Engineer: This site on dephospho-CoA kinase from a Rhodospirillaceae bacterium poses a mixed chemical problem: a binder has to satisfy the polar backbone of a strand while covering nonpolar side chains nearby.

The target sequence is: MLIVGLTGSIGMGKTKAANMFRTMGLPVFDSDAFVHELMETNTKVISLIRRVFPGAVNSVGINRRVLGQIVFKNRDALQNLEAILHPLVRMRQAKFLRSAKLRFSKIAVLDVPLLYESRTDEKCDIVIVMTAPRFIQKQRVMARSGMTEERFCSILMNQLSDQEKRKRADYVVQTGGCIHNTHTALKQIIYEIKYLPSKKWCPGW

The starting minibinder, 80 residues long, is: DIFPEPENLEELAEILKKYFEENRPGFEGLFDPEENTLYAFMIAYPKEEARKNPPVREFKQEDKTLEEIYREVLRYVKEL

Predicted structure:
Amino acid sequence: MLIVGLTGSIGMGKTKAANMFRTMGLPVFDSDAFVHELMETNTKVISLIRRVFPGAVNSVGINRRVLGQIVFKNRDALQNLEAILHPLVRMRQAKFLRSAKLRFSKIAVLDVPLLYESRTDEKCDIVIVMTAPRFIQKQRVMARSGMTEERFCSILMNQLSDQEKRKRADYVVQTGGCIHNTHTALKQIIYEIKYLPSKKWCPGW
Amino acid sequence: DIFPEPENLEELAEILKKYFEENRPGFEGLFDPEENTLYAFMIAYPKEEARKNPPVREFKQEDKTLEEIYREVLRYVKEL
């Protein structure tokens, strides 16, 4: 089973690409949705985050807006948060891949915003980077509620650059233009890679 | 390749977008009206193609004629 890593910087259209893969019938694991679930429901995760980031946790639970503010300006804080979450995300990704293999899927997609930063790229057969021109990225990000230029720049500075992601990727796909062109390009990539040898999947992934 | 004599960079961008759809379906054009900048790019590429030419090119009018920009864009897409 071929493992495809899907990634891209904030505002680069990764979510649309993930949905396009779902419409093609490919199994897609949404790593962000799982992290969101962990922070809402996992008492051990909430307890660890309370210890490391006491200002981000109140009587109701984790305040993700406050936690986001703590980590967006501080690379060490982001690394500490990832250290809590990453082992659990990796276990769930492995469970997803086992399930996809048992269903005879030829291709499974891992949707991972921090694919390179977590070194999850090393565990994928193919990496696809979604990208867009900077002015399109800025327009998309600045349209988000509560976003500021300062916060946007801090997010970009604390992650691997778009240029560096593109250099490491096996395929780069633009989302800045027509959505139909993006969809056609992703279909063509899937057609090209479906016969490639699978090297990364194993029961102990 | 006959120069289409657009009135401005935005009109040139629309003409080039149609040219890409008809002649170079692997390419797309965008126009940023705030910066008065034309972008031309490959929609998708493998790692090896990124080494030949920049996957995204910016074209600003500055001290160039619209015909000079048109010829530069065509050169860029024909080299890829």

How do they meet?

Analyst: All structures and outcomes here are computed by a prediction model, with nothing measured in a lab. Binder residues Ile43, Tyr45 and Lys47 form backbone hydrogen bonds with the target's Gln174, Val172 and Asp170. The binder's Leu30, Asp32 and Tyr39 cover the area around target Pro133 and Phe135, and its Glu28 reaches target Cys178.

Engineer: Each round mutates the running best. What does L30M, in the binder's first strand, do?

Analyst: Computed binding goes down sharply. Leu30 rests against target Pro133 and Gly176, whereas the methionine variant cannot be placed reliably. Leucine's branched shape may fit here better than a flexible thioether.

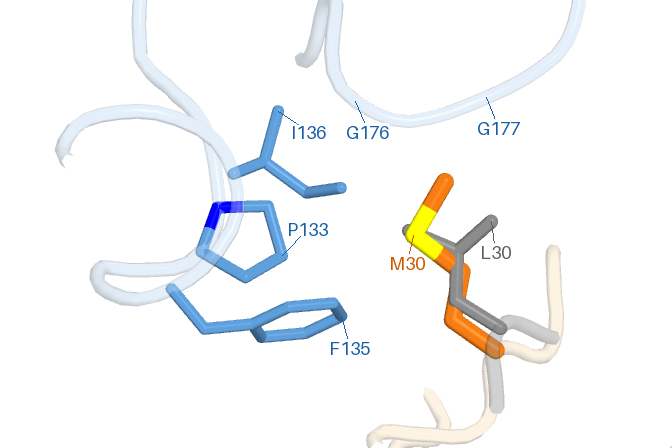
L30M, with the old side chain gray, the new one orange, and target residues including Pro133 and Gly176 blue. Here and below, any dashes link polar atoms that lie close in one sampled model; the description keeps to bonds found in a majority of the models.

Engineer: And L30F?

Analyst: It is expected to be a much weaker binder. No dependable arrangement replaces leucine's contacts, perhaps because a rigid ring sits poorly beside target Pro133 and Gly176.

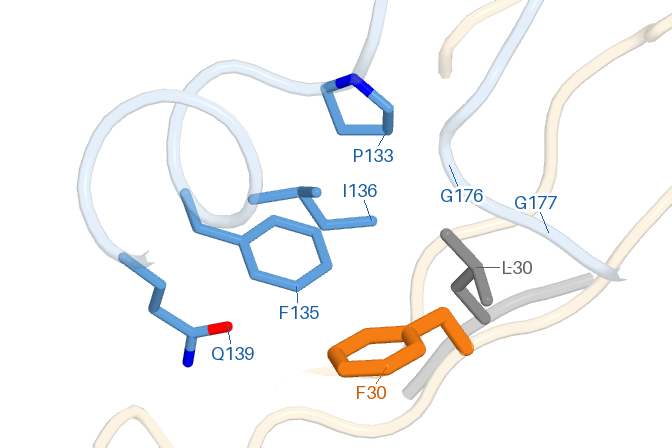
L30F near target Pro133, Phe135, Ile136 and Gly176.

Engineer: What about I43D, in a binder loop?

Analyst: Predicted binding is greatly reduced. Ile43 pairs its backbone with target Gln174 and leans on target Asn181. The aspartate variant has no clear binding mode; partly burying a charge there could be costly.

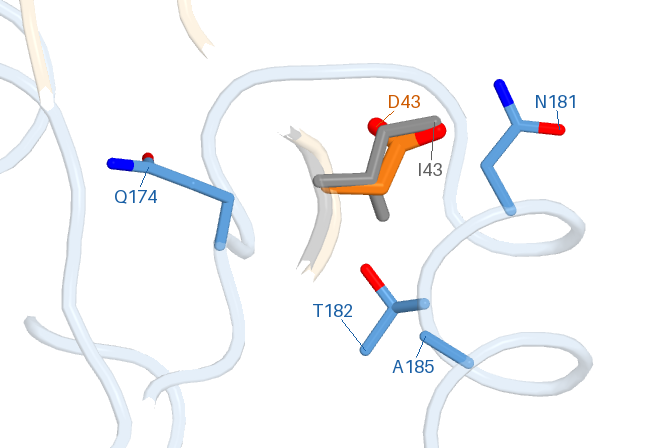
I43D beside target Gln174, Asn181 and Ala185.

Engineer: How does K47W, in the second helix, fare?

Analyst: It underperforms badly in silico. Lys47 bonds to target Asp170 through its backbone, which tryptophan could also do, yet the complex becomes uncertain. A flexible, positive side chain may suit that acidic neighbour better.

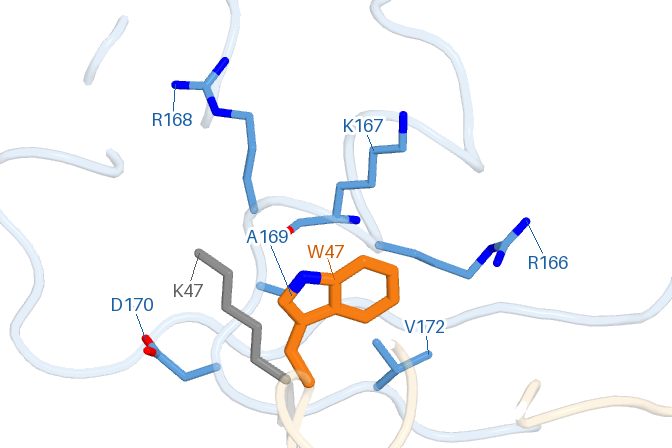
K47W with target Arg166 through Asp170, and Val172.

Engineer: What happens with L30W?

Analyst: It is predicted to bind far more weakly, with no trustworthy placement. As with phenylalanine, the ring may be too bulky for leucine's spot against target Pro133 and Gly176.

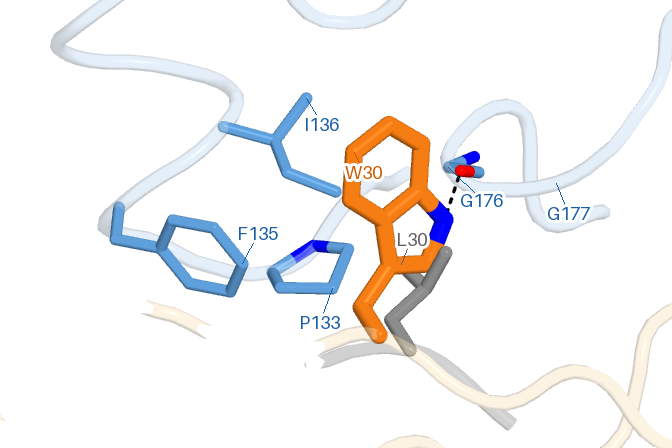
L30W near target Pro133, Phe135 and Gly176.

Engineer: And F31P, next along the strand?

Analyst: Computed binding goes down steeply. Phe31 only grazes target Phe135, so that contact hardly explains why the docking becomes unreliable. Proline lacks a backbone NH and probably disrupts the binder's own strand.

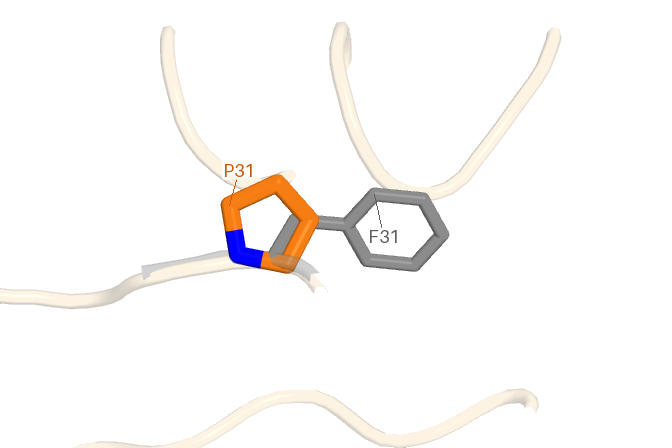
F31P, with no target residue close enough to draw.

Engineer: What do I43V, A50Q and N53R do together?

Analyst: Predicted binding is improved, and this becomes the running best. Val43 keeps isoleucine's contacts with target Gln174 and Asn181. In the second helix, where Ala50 had no stable contact, Gln50 lies against target Arg166 and hydrogen-bonds to its backbone. Binder loop position 53 makes no lasting contact either way. Elsewhere, binder Glu28 gains packing on target Asn181, and binder Ala44 loses it on target Val173. The new hydrogen bond plausibly helps, but no mutation is isolated.

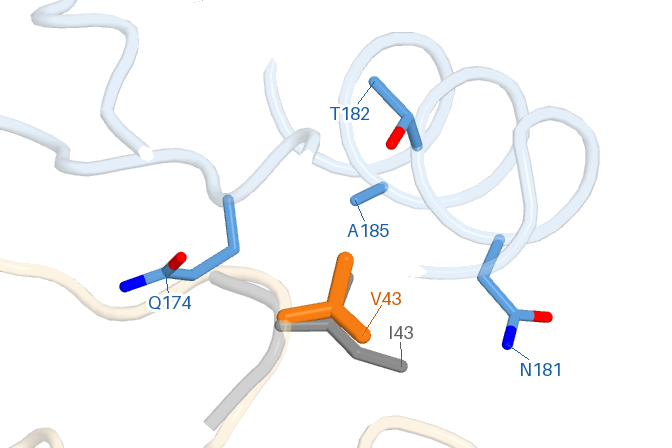
I43V beside target Gln174, Asn181 and Ala185.

Engineer: With those three carried forward, what about A44V in the third strand?

Analyst: It is expected to be a far weaker binder. Ala44 lightly brushes target Val172, Val173, Ala185 and Ile189. Valine leaves no convincing complex, suggesting too little room for branching beside the paired backbones.

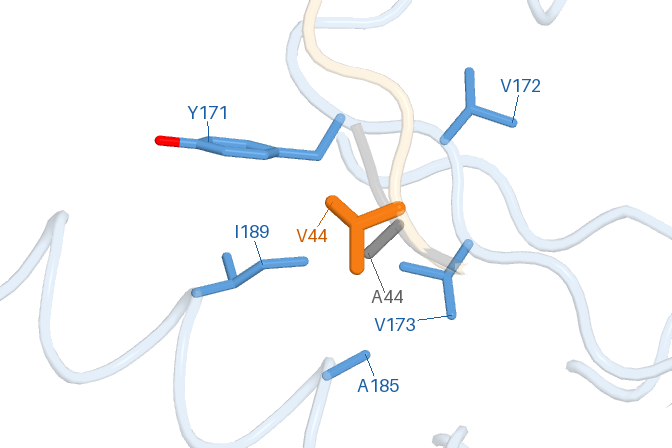
A44V among target Val172, Val173, Ala185 and Ile189.

Engineer: How does K47W do on this background?

Analyst: Predicted binding is again greatly reduced. Lys47 now packs against target Asp170 as well as bonding to it, while the tryptophan variant finds no definite position. The apparent preference for lysine holds on both backgrounds.

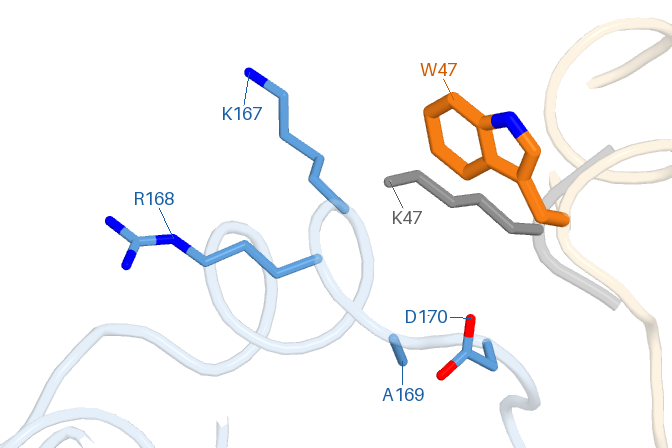
K47W with target Lys167 through Asp170.

Engineer: What about E28H, F31L and D32T, all in the first strand?

Analyst: The combination underperforms severely in silico. Glu28 lay against target Gly177, Cys178 and Asn181, bonding to the Cys178 backbone. Binder Asp32 and, marginally, Phe31 met target Phe135. The new interface is unresolved; losing the carboxylate at 28 may matter, but the effects cannot be separated.

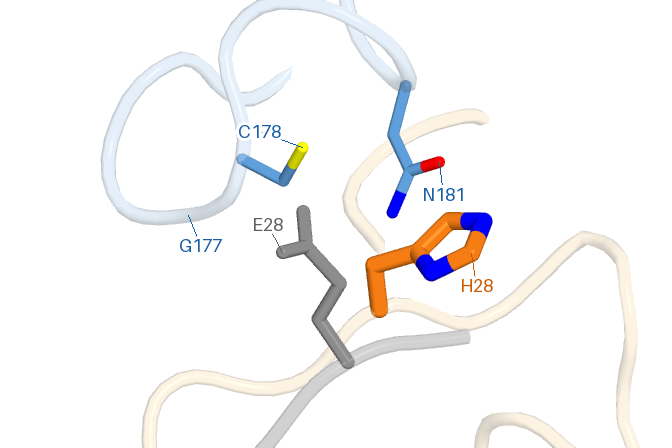
E28H, laid onto the earlier design's pose, near target Gly177, Cys178 and Asn181.

Engineer: And the loop mutation P55A?

Analyst: Computed binding goes down. Pro55 skims target Arg166, alanine makes no consistent contact, and binder Glu28 loses its packing against target Cys178. Proline's rigidity may help hold the binder in shape.

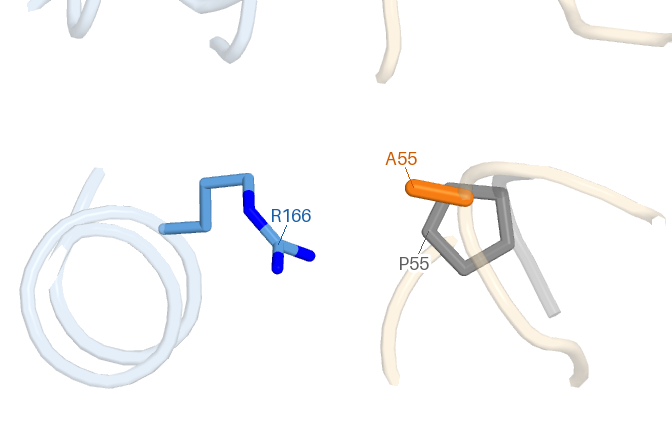
P55A near target Arg166.

Engineer: What comes of L30E, D32S and A44G?

Analyst: The variant is predicted to bind much more weakly, and its placement is uncertain. In the running best, Leu30 meets target Phe135 and Ile136, Asp32 meets that same ring, and Ala44 sits close to the target strand. An acid beside nonpolar groups, a shorter side chain or a loosened strand could each contribute.

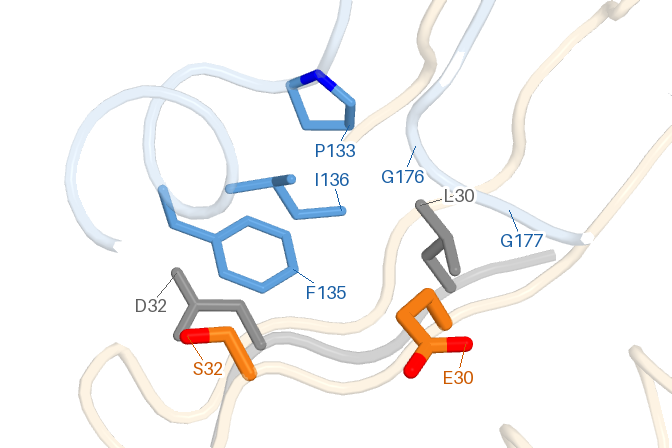
L30E and D32S near target Pro133, Phe135 and Ile136.

Engineer: How about D32W, Y39W and K47T?

Analyst: Computed binding goes down a long way, leaving no reliable geometry. Binder Asp32 and second-strand Tyr39 shared target Phe135, with Tyr39 also near target Pro133, while Lys47 held target Asp170. Two indoles might crowd the patch, though replacing the lysine could also be responsible.

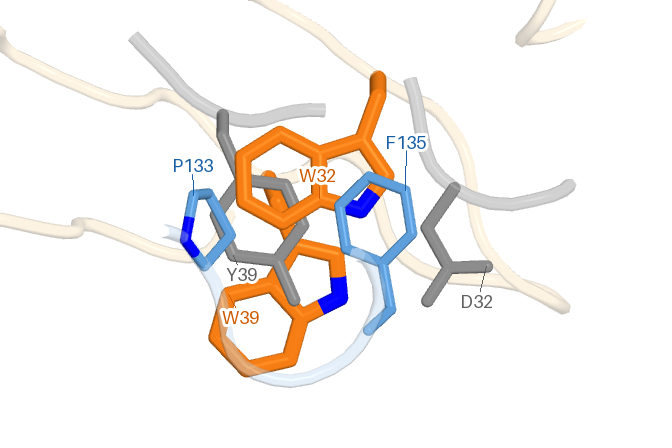
D32W and Y39W, laid onto the earlier design's pose, beside target Pro133 and Phe135.

Engineer: And E28L with L30M?

Analyst: Predicted binding is greatly reduced, with no credible complex to inspect. Leucine's side chain cannot replace Glu28's hydrogen bond to target Cys178, and methionine alters the contact with target Phe135 and Ile136. L30M was already damaging alone, so E28L's share is unknown.

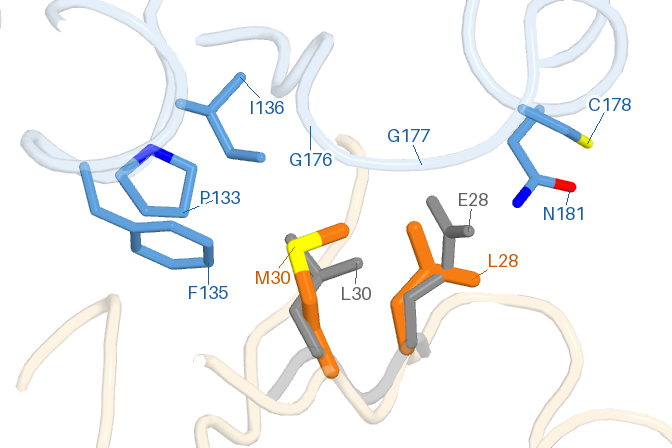
L30M and E28L near target Phe135, Ile136, Cys178 and Asn181.

Engineer: What does F31Q do?

Analyst: It is expected to be a weaker binder. Both residues make only glancing contact with target Phe135, so the contacts don't explain it. Phenylalanine may support the binder's own fold.

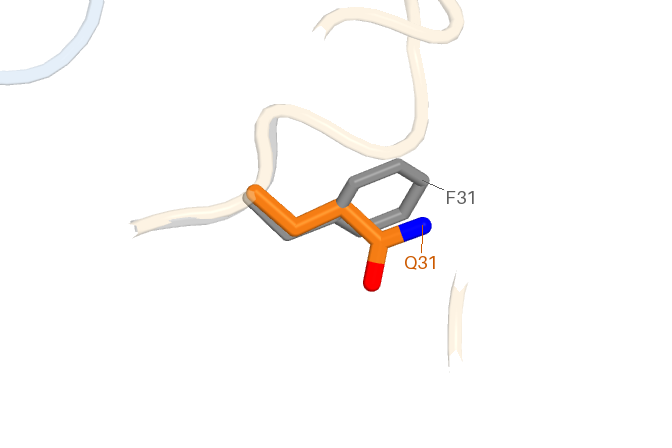
F31Q, with no target residue within drawing range.

Engineer: What about E28D?

Analyst: It outperforms the running best in silico and replaces it. Asp28 gives up glutamate's packing, keeps the hydrogen bond to the target's Cys178 backbone, and adds one to target Asn181, a bond Glu28 made in the starting design. The shorter side chain seems to position the same charge better.

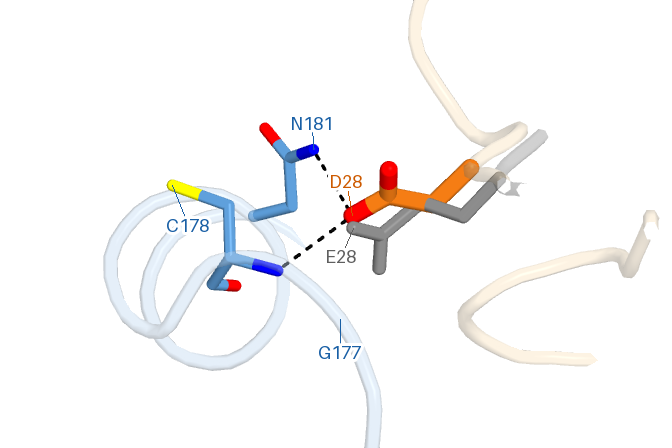
E28D beside target Gly177, Cys178 and Asn181.

Engineer: How does E79R, near the binder's C-terminus, fare?

Analyst: Computed binding goes up, and the mutation is kept. Neither residue engages the target steadily, so any effect is presumably indirect. Elsewhere, binder Asp28, Tyr39 and Ala44 gain packing against target Gly177, Pro133 and Val173, respectively.

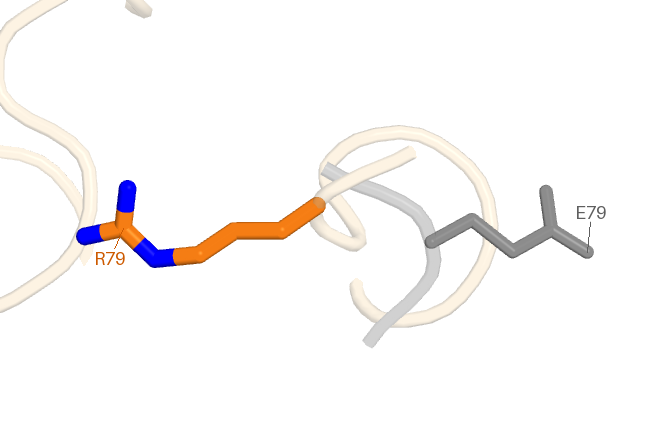
E79R, with the old binder laid onto the new pose and no target residue near enough to draw.

Engineer: And L30K with V56L?

Analyst: The pair is predicted to bind more tightly and is kept. Leu30 by now touched target Pro133, Phe135, Gly176 and Gly177; Lys30 lies along target Phe135 and Ile136, probably using its hydrocarbon stem while its charge stays solvated. In the fourth strand, Val56 scarcely reached target Gln174, whereas Leu56 covers target Pro133. Binder Phe41 also picks up target Gly176 and Gly177. Leu56 and Phe41 may thus fill in for Leu30, but neither mutation appears alone.

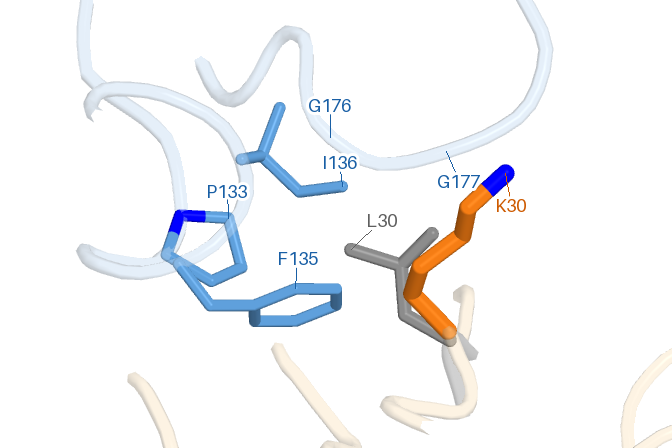
L30K near target Pro133, Phe135 and Ile136.

Engineer: Which design is best overall?

Analyst: The one from that round, carrying E28D, L30K, I43V, A50Q, N53R, V56L and E79R. It is expected to be a much stronger binder than the start, with a confidently modelled interface.

Its sequence is: DIFPEPENLEELAEILKKYFEENRPGFDGKFDPEENTLYAFMVAYPKEEQRKRPPLREFKQEDKTLEEIYREVLRYVKRL

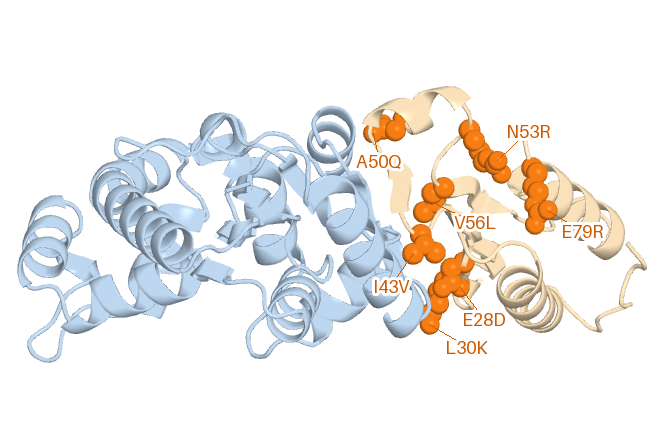
The final complex, with the target pale blue, the binder pale orange, and side chains that differ from the start as orange spheres.

Engineer: So what does this target want from a binder?

Analyst: The predictions favor backbone pairing from binder positions 43, 45 and 47 to target Gln174, Val172 and Asp170. That stretch does best with a branched nonpolar residue at 43, a small alanine at 44 and lysine at 47, while Tyr45 and Pro46 rest on target Val172 and Tyr171. On either side, they favor a short carboxylate at 28 for target Cys178 and Asn181, and possibly glutamine at 50 for the target's Arg166 backbone.

The target surface around Pro133, Phe135 and Gly176 is covered by binder Asp32, Tyr39, Phe41 and position 30, which takes leucine or, alongside Leu56, lysine. Away from the main contacts, the predictions favor the binder's Phe31, Pro55 and Arg79. They argue against methionine or large aromatics at 30, proline or glutamine at 31, aspartate at 43, valine at 44 and tryptophan at 47.